Tuning a nanobody against an Acidobacteriota response regulatory domain

A leucine on one of the target's helices is the landmark of this site, lying against the nanobody's framework and CDR2 in the starting model. The target is a response regulatory domain-containing protein from an Acidobacteriota bacterium, and the binder is a 120-residue VHH. All structures and binding effects here are computed, and none is an experimental measurement.

Target sequence: MPIPATILLVDDQQYVRHTLRSLLEQQRHWKIYEAADGKAALDSARKLKPDVVVMDIVMPVMNGIEATYELRHFAPETKVVLISSHYTPEEAAILARLFGDGTFVTKAAAGKDLVPAISRLLPPEKQAVQRAGTS

Starting nanobody: EVQLVESGGGLVQAGGSLRLSCAASGFTVSTNEMYWYRQAPGKEREWVAAIFARGLILYADSVKGRFTISRDNSKNTVYLQMNSLKPEDTAVYYCNVRIVTPTRELYKYWGQGTQVTVSS

Modelled complex:
């Protein structure tokens, strides 16, 4: 039986948050919290101490790269998945390497890639489970 | 019209220093993501440094401690101070800006580049 993980989902566009939340909630042991910008994300991360933050790069007020840098200052154990529709995989991979344990998922590939990307950053007992024989 | 004009490149001996400038027009450097890239002959273009609107500065590992990115908002100009130069730093250096529209469109603009040559 998997142990709960706390995931903070950060994107300034409500419809994106809704779509990604629906995807992540297929893992019933993952608790999904949301923030609408980088500053709100940092405030939430201080309180929740999430296992993983899914961080949109292009956001108003504070972009995801700036927010990730701040997050690592006070919560270096929190893992970050950067997500964007605007960066090429090559550009995003460069940025992800700067944070050492970051990874990147395009929004176009999120349906396929996001759950695996989150799961491999979690300890085994919190990882995603395969959906067997349903649907 | 967005324009970026690099200057300050040249020939320098190993261990020397150069300061590159990127004069910008058509946008404000202090409110946008500004980058330095370089491209050595026969190699892919590689990222060197970035300065973000809120003041975050990042460097590639190969230049940390030797290069310093900065900006002068009154001159709308970004700088790259390059110290302790090595032959491996020989490249054309490019300034780059990434501009995000209110509708979340990302536009990238490049300068023409300035040559830096470091002799051993």
């Amino acid at each position: 039986m998997p142990i709960p993980a706390t995931i903070l989902l950060v994107d300034d566009q409500q419809y994106v948050r809704h779509t990604l939340r629906s995807l992540l909630e297929q893992q019933r042991h993952w608790k999904i919290y949301e923030a609408a910008d980088g500053k709100a994300a940092l405030d939430s991360a201080r309180k929740l101490k999430p296992d993983v933050v899914v961080m949109d790069i292009v956001m108003p007020v504070m972009n995801g790269i700036e927010a990730t840098y701040e997050l690592r200052h006070f919560a270096p154990e929190t893992k970050v998945v950067l997500i964007s529709s605007h960066y090429t995989p090559e550009e995003a991979a460069i940025l992800a390497r700067l944070f050492g344990d970051g990874t990147f998922v395009t929004k176009a590939a999120a349906g396929k890639d996001l759950v695996p990307a989150i799961s491999r950053l979690l300890p085994p007992e919190k990882q995603a489970v395969q959906r067997a024989g349903t649907s | 019209e967005v324009q970026l004009v690099e200057s300050g490149g040249g020939l320098v001996q190993a261990g020397g220093s150069l300061r590159l400038s990127c004069a910008a027009s058509g946008f404000t450097v202090s409110t946008n993501e500004m980058y330095w890239y370089r491209q050595a002959p026969g190699k892919e273009r590689e990222w060197v440094a970035a300065i973000f609107a809120r003041g975050l500065i990042l460097y590639a590992d190969s230049v940390k401690g030797r290069f310093t990115i900065s900006r002068d908002n009154s001159k709308n100009t970004v700088y790259l101070q390059m110290n302790s130069l090595k032959p491996e730093d020989t490249a054309v250096y490019y300034c780059n800006v990434r501009i995000v529209t209110p509708t979340r469109e990302l536009y990238k603009y490049w300068g023409q580049g300035t040559q830096v040559t470091v002799s051993s």

Numbering runs sequentially along each chain, without an antibody scheme. The leucine is target Leu98. CDR2 also covers target Ile65, Glu66 and Tyr69, while CDR3 reaches target Asp12, Val58, His86, Tyr87 and Glu91. Each candidate mutates the nanobody and is compared with the parent sequence, meaning the best design so far.

The first candidate, Y59Q+R98L, is predicted to impair binding severely. Binder Tyr59 only grazes target Leu98, but binder Arg98 rests on target Tyr87 and pairs with Glu91, a salt bridge leucine cannot make. No reliable pose emerges, so that explanation is an inference.

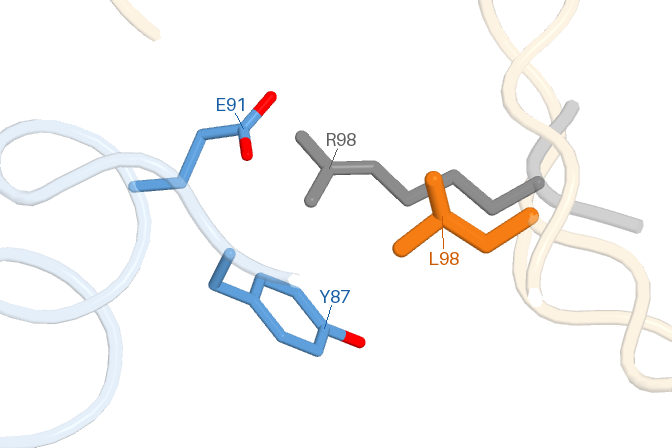
R98L beside target Tyr87 and Glu91, with the old side chain gray, the new one orange and target residues blue. These views use one predicted model apiece and draw its polar contacts as dashes; the text follows the consensus of the predictions, so the two can differ.

With E33N+R54N+K108N, the modelled interaction gets much weaker. In the parent, binder Glu33 hydrogen-bonds to target Asn63 and Tyr87, Arg54 lies against target Met62 and Glu66, and Lys108 pairs with target Glu91. Short, neutral asparagines may be unable to replace these contacts, and the model finds no convincing placement.

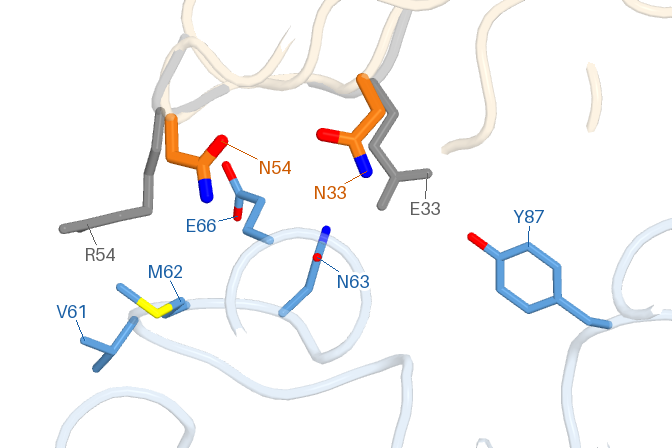
R54N and E33N, laid onto the earlier pose, near target Asn63, Glu66 and Tyr87.

L58M+L106P is far inferior by the score. The original leucines touch target Leu98 and His86, respectively. Proline could distort CDR3, but without a dependable pose the two mutations cannot be separated.

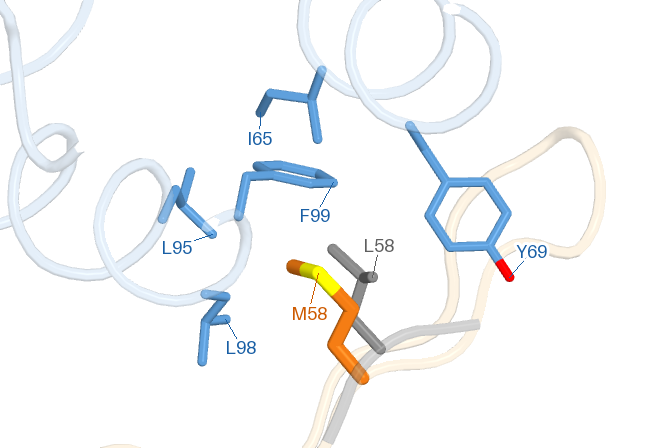
L58M near target Tyr69, Leu98 and Phe99.

For R98W+L106S, the predicted effect is negative. Tryptophan cannot form the salt bridge to target Glu91, and serine offers target His86 little surface. Either loss might matter, though the docking is too uncertain to tell.

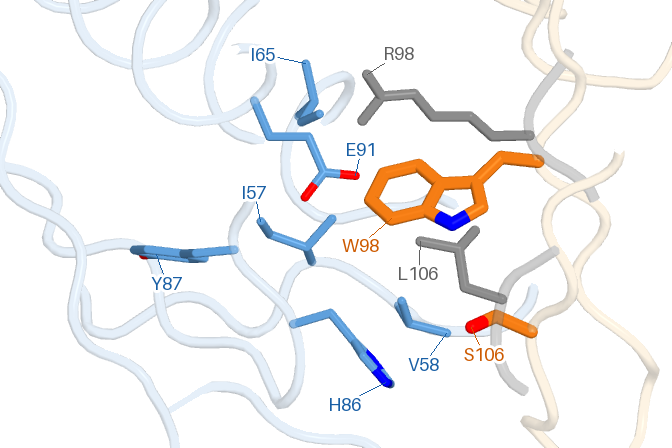
R98W and L106S near target His86, Tyr87 and Glu91.

T31S+L58I+K108P is predicted to be damaging. Binder position 31 makes no lasting contact either way, Ile58 touches target Tyr69 instead of Leu98, and Pro108 gives up the salt bridge to target Glu91. Binder Glu33 and Glu44 also end up near target Glu66 and Glu90, where like charges probably repel.

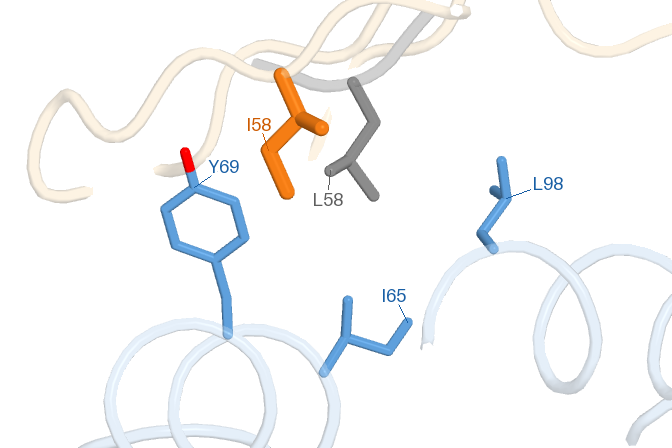
L58I with target Ile65, Tyr69 and Leu98.

R98K+R104S is predicted to improve binding. Binder Lys98 keeps the bridge to target Glu91, while Ser104 replaces arginine's ion pair to target Asp12 with a hydrogen bond. Binder Leu106 now reaches target Val58, and Lys108 bonds to the backbone of target His86, suggesting that smaller side chains let CDR3 settle. Both mutations enter the parent sequence.

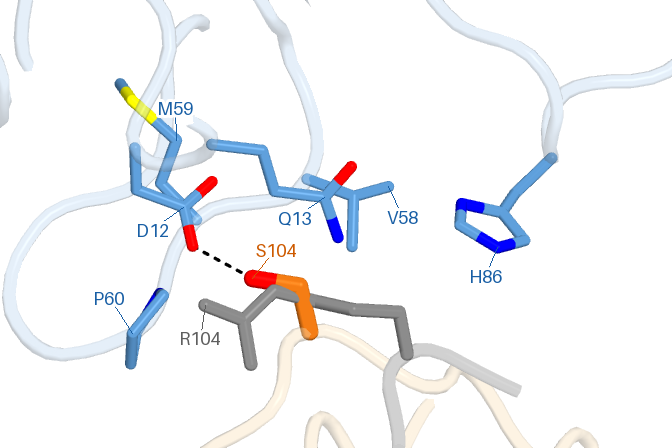
R104S near target Asp12, Val58 and His86.

The modelled interaction becomes much weaker with L56R+P102T. Binder Arg56 keeps leucine's contacts with target Glu66 and Tyr69 and adds a salt bridge to Glu70, but neighboring binder Arg54 loses its hold on target Glu66. Thr102 drops proline's faint contact with target Pro60. The new ion pair apparently does not cover these costs.

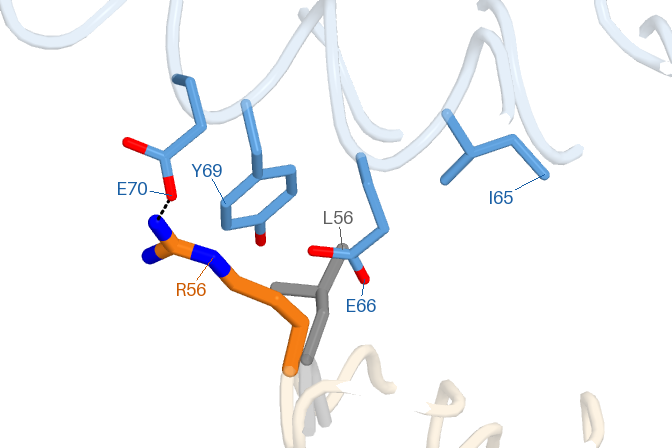
L56R near target Glu66, Tyr69 and Glu70.

F52H+R54K+S104P is superior by the score, and the pose shifts. Binder position 52 moves from target Asn63, Ile65 and Glu66 to Tyr69 and Phe99, and position 54 leaves target Met62 and Glu66 for Tyr69. Binder Pro104 trades the hydrogen bond to target Asp12 for packing against Val58, Met59 and Pro60. Binder Leu56 also gains target Phe99, although Lys98 loses its salt bridge. Better nonpolar packing plausibly outweighs the lost polar contacts, and all three mutations carry forward.

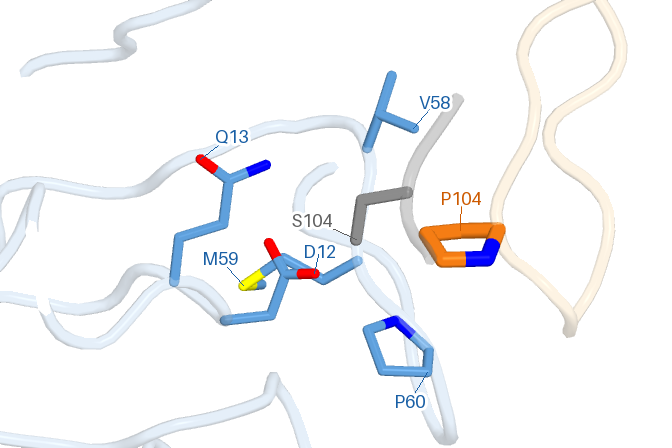
S104P near target Asp12, Val58, Met59 and Pro60.

I57V+P104S+E105Q has a strongly negative predicted effect. Binder positions 57 and 105 are marginal contacts before and after. Ser104 regains target Asp12 and binder Lys98 its salt bridge, but proline's packing disappears, as do binder His52's contact with target Tyr69 and Leu56's with target Phe99. This arrangement seems to value packing over those polar bonds.

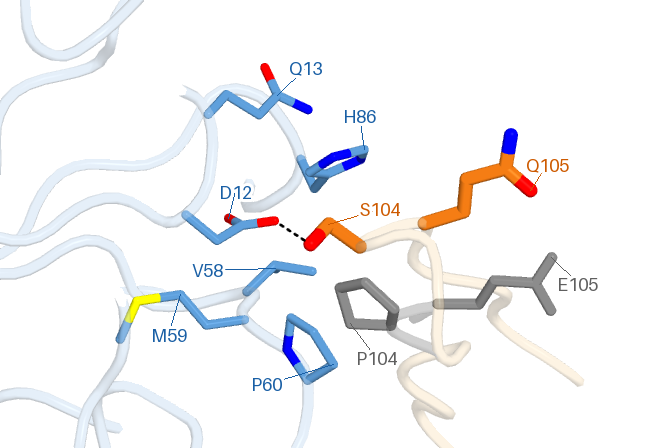
P104S and E105Q near target Asp12, Val58, Pro60 and His86.

E33W+H52W is predicted to be highly damaging. Binder Trp33 extends glutamate's contact with target Ile65 to Leu95 and Leu98, but Trp52 exchanges target Phe99 for Glu66. Binder Leu56 and Leu58 lose target Phe99 and Arg97, respectively, so the large rings may be displacing CDR2.

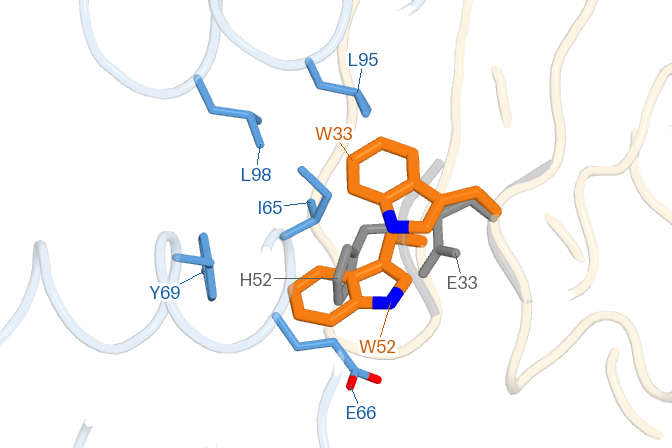
H52W and E33W, with the old binder laid onto the new pose, near target Ile65, Tyr69 and Leu98.

With H52L+P104H, binding is predicted to suffer greatly. The pair removes both the binder ring against target Tyr69 and Phe99 and the proline against target Val58, Met59 and Pro60. No trustworthy complex remains to show which matters more.

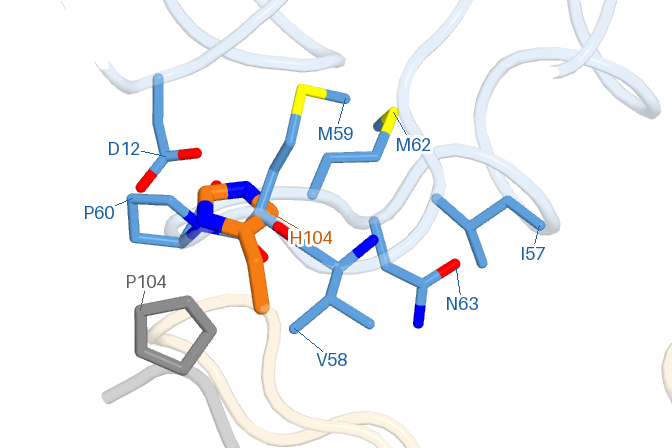
P104H, laid onto the earlier pose, near target Val58, Met59 and Pro60.

I57V+L58A is predicted to be advantageous. Binder position 57 still just brushes target Leu98, and Ala58 retains leucine's contacts with target Arg97 and Leu98. Binder Ala50 and His52 now reach target Leu98 too, and Trp47 reaches target Arg97. Trimming bulk probably lets the helix sit closer, and both mutations join the parent sequence.

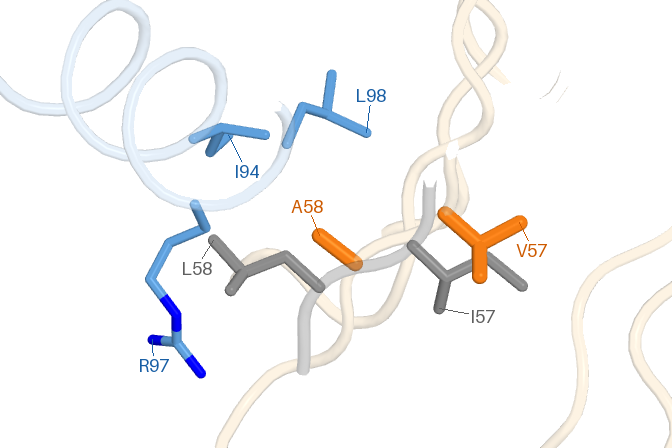
L58A and I57V near target Ile94, Arg97 and Leu98.

K54L+P104M scores as far inferior. Binder Lys54 lies along target Tyr69, and Pro104 fits against target Val58, Met59 and Pro60. Both replacements are hydrophobic, yet no credible pose results, hinting that shape matters as well as nonpolar character.

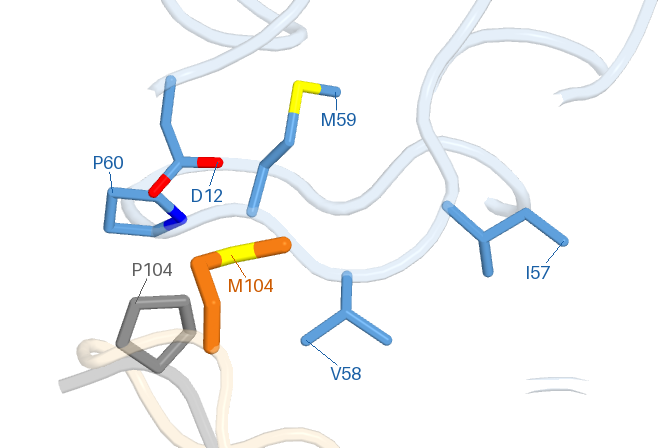
P104M, laid onto the earlier pose, near target Val58, Met59 and Pro60.

E33L+E105W+L106Q makes the modelled interaction much weaker. Binder position 33 switches from target Ile65 to Leu98, Trp105 loses glutamate's light touch on target Val58, and Gln106 keeps target Val58 and His86 but misses Tyr87. Binder His52 and Pro104 also shed packing, and binder Lys64 approaches the like-charged target Arg97, so the harm may be spread across the interface.

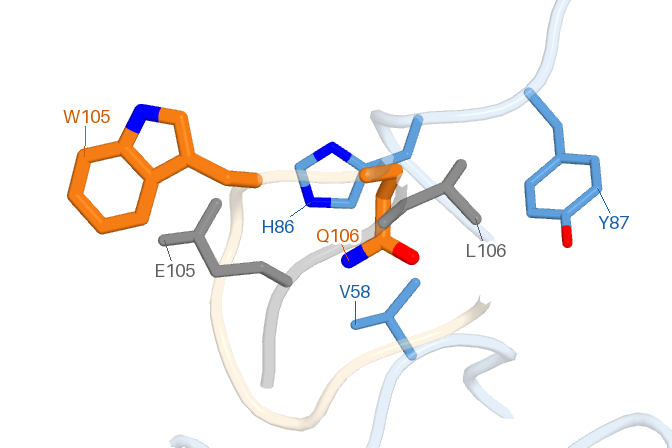
L106Q and E105W near target Val58, His86 and Tyr87.

The predicted effect of L56Y+V57T is negative. Binder Leu56 spans target Tyr69, Leu98 and Phe99, whereas tyrosine keeps only Tyr69, and Thr57 stays as peripheral as valine. Binder His52 loses target Phe99 as well. A flat, larger ring seems to fit this spot poorly, despite a new bridge from binder Lys54 to target Glu70.

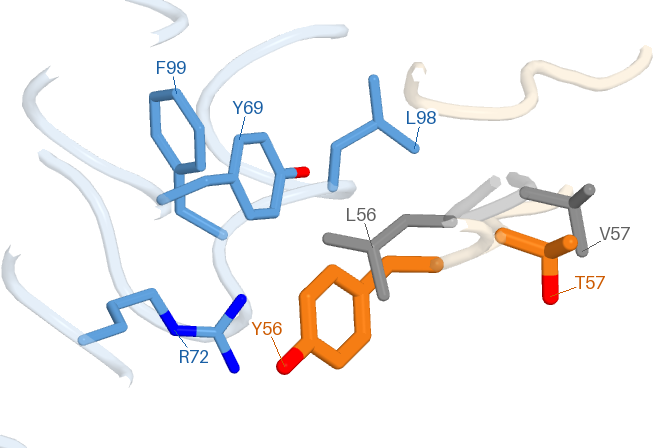
L56Y and V57T near target Tyr69, Leu98 and Phe99.

A50V+H52E+V57T is expected to impair binding sharply. Binder Val50 adds target Ile94 to its Leu98 contact and Thr57 changes little, but Glu52 lacks histidine's contacts with target Tyr69 and Phe99. Binder Leu56 loses target Leu98, and Val100 loses target Asn63. A carboxylate likely suits this nonpolar patch badly, though valine's bulk could contribute.

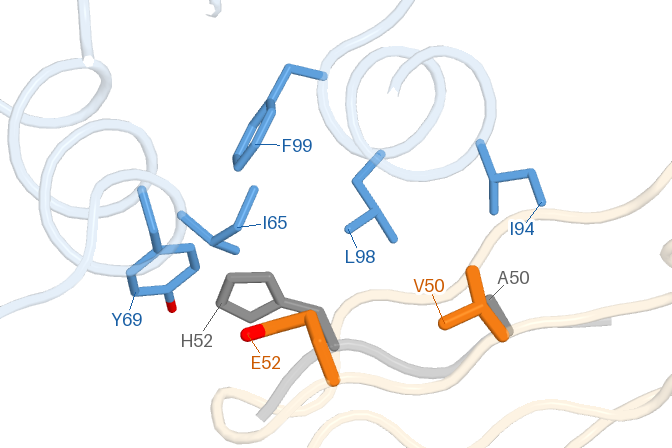
H52E and A50V near target Tyr69, Ile94, Leu98 and Phe99.

Y35N+P104Y is heavily damaging in the prediction. Asparagine removes the binder ring resting on target Ile94, and tyrosine may be too large for proline's place beside target Val58. The model cannot settle on a pose, leaving both ideas unconfirmed.

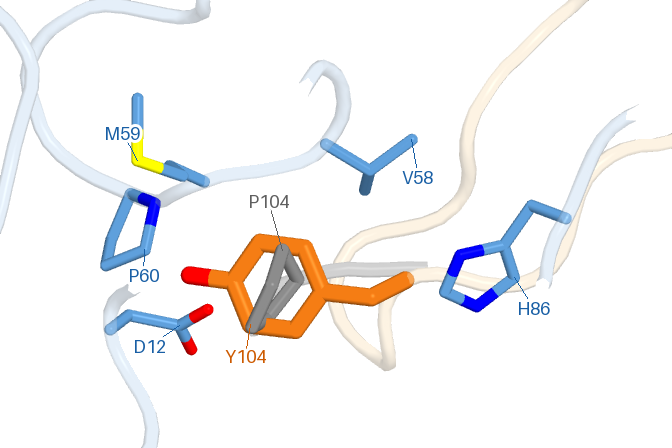
P104Y near target Val58, Met59 and Pro60.

K54H+P102L comes out far inferior by the score. Binder Lys54 contacts target Tyr69, while Pro102 only skims target Pro60. With no reliable pose, the contacts do not explain so large a drop, although proline may help shape CDR3.

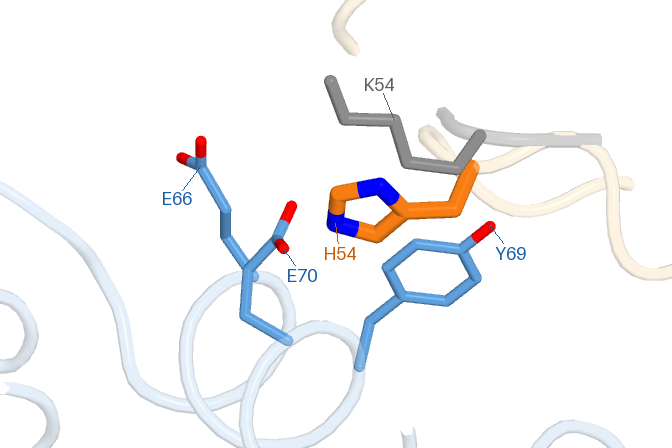
K54H, laid onto the earlier pose, near target Glu66, Tyr69 and Glu70.

The best design is therefore the I57V+L58A candidate, which differs from the start by F52H+R54K+I57V+L58A+R98K+R104P. It is far superior by the score, and its predicted interface is confident.

Final nanobody: EVQLVESGGGLVQAGGSLRLSCAASGFTVSTNEMYWYRQAPGKEREWVAAIHAKGLVAYADSVKGRFTISRDNSKNTVYLQMNSLKPEDTAVYYCNVKIVTPTPELYKYWGQGTQVTVSS

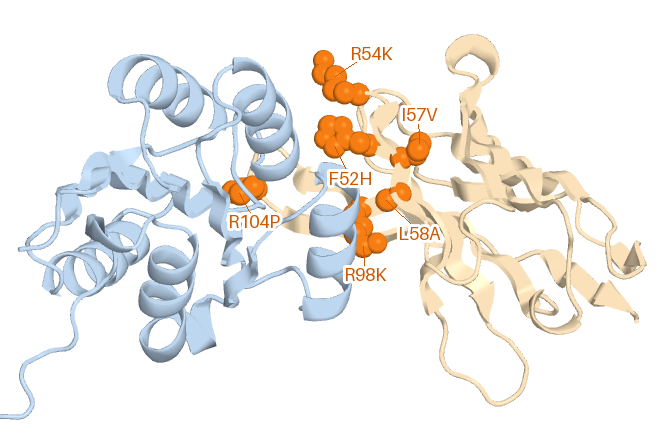
The final complex, with the target pale blue, the binder pale orange and side chains that differ from the start as orange spheres.

The predictions favor close packing around target Tyr69, Ile94, Leu98 and Phe99. On the binder, that means small side chains at 50 and 58, histidine at 52, lysine at 54 and leucine at 56, with Tyr35 and Trp47 against target Ile94. Target Arg97 takes a salt bridge from binder Asp61 and a hydrogen bond from the backbone of binder Tyr59. In CDR3, the models prefer compact Pro104 against target Val58, Met59 and Pro60, nonpolar Val100 and Leu106 alongside, and positive charges at 98 and 108 near target Glu91.

The predictions argue against large rings at binder positions 52, 56 and 104, a negative charge at 52, and extra salt bridges bought at the cost of packing. Since every candidate combines mutations, these preferences are inferred from patterns, and none is established for a single position alone.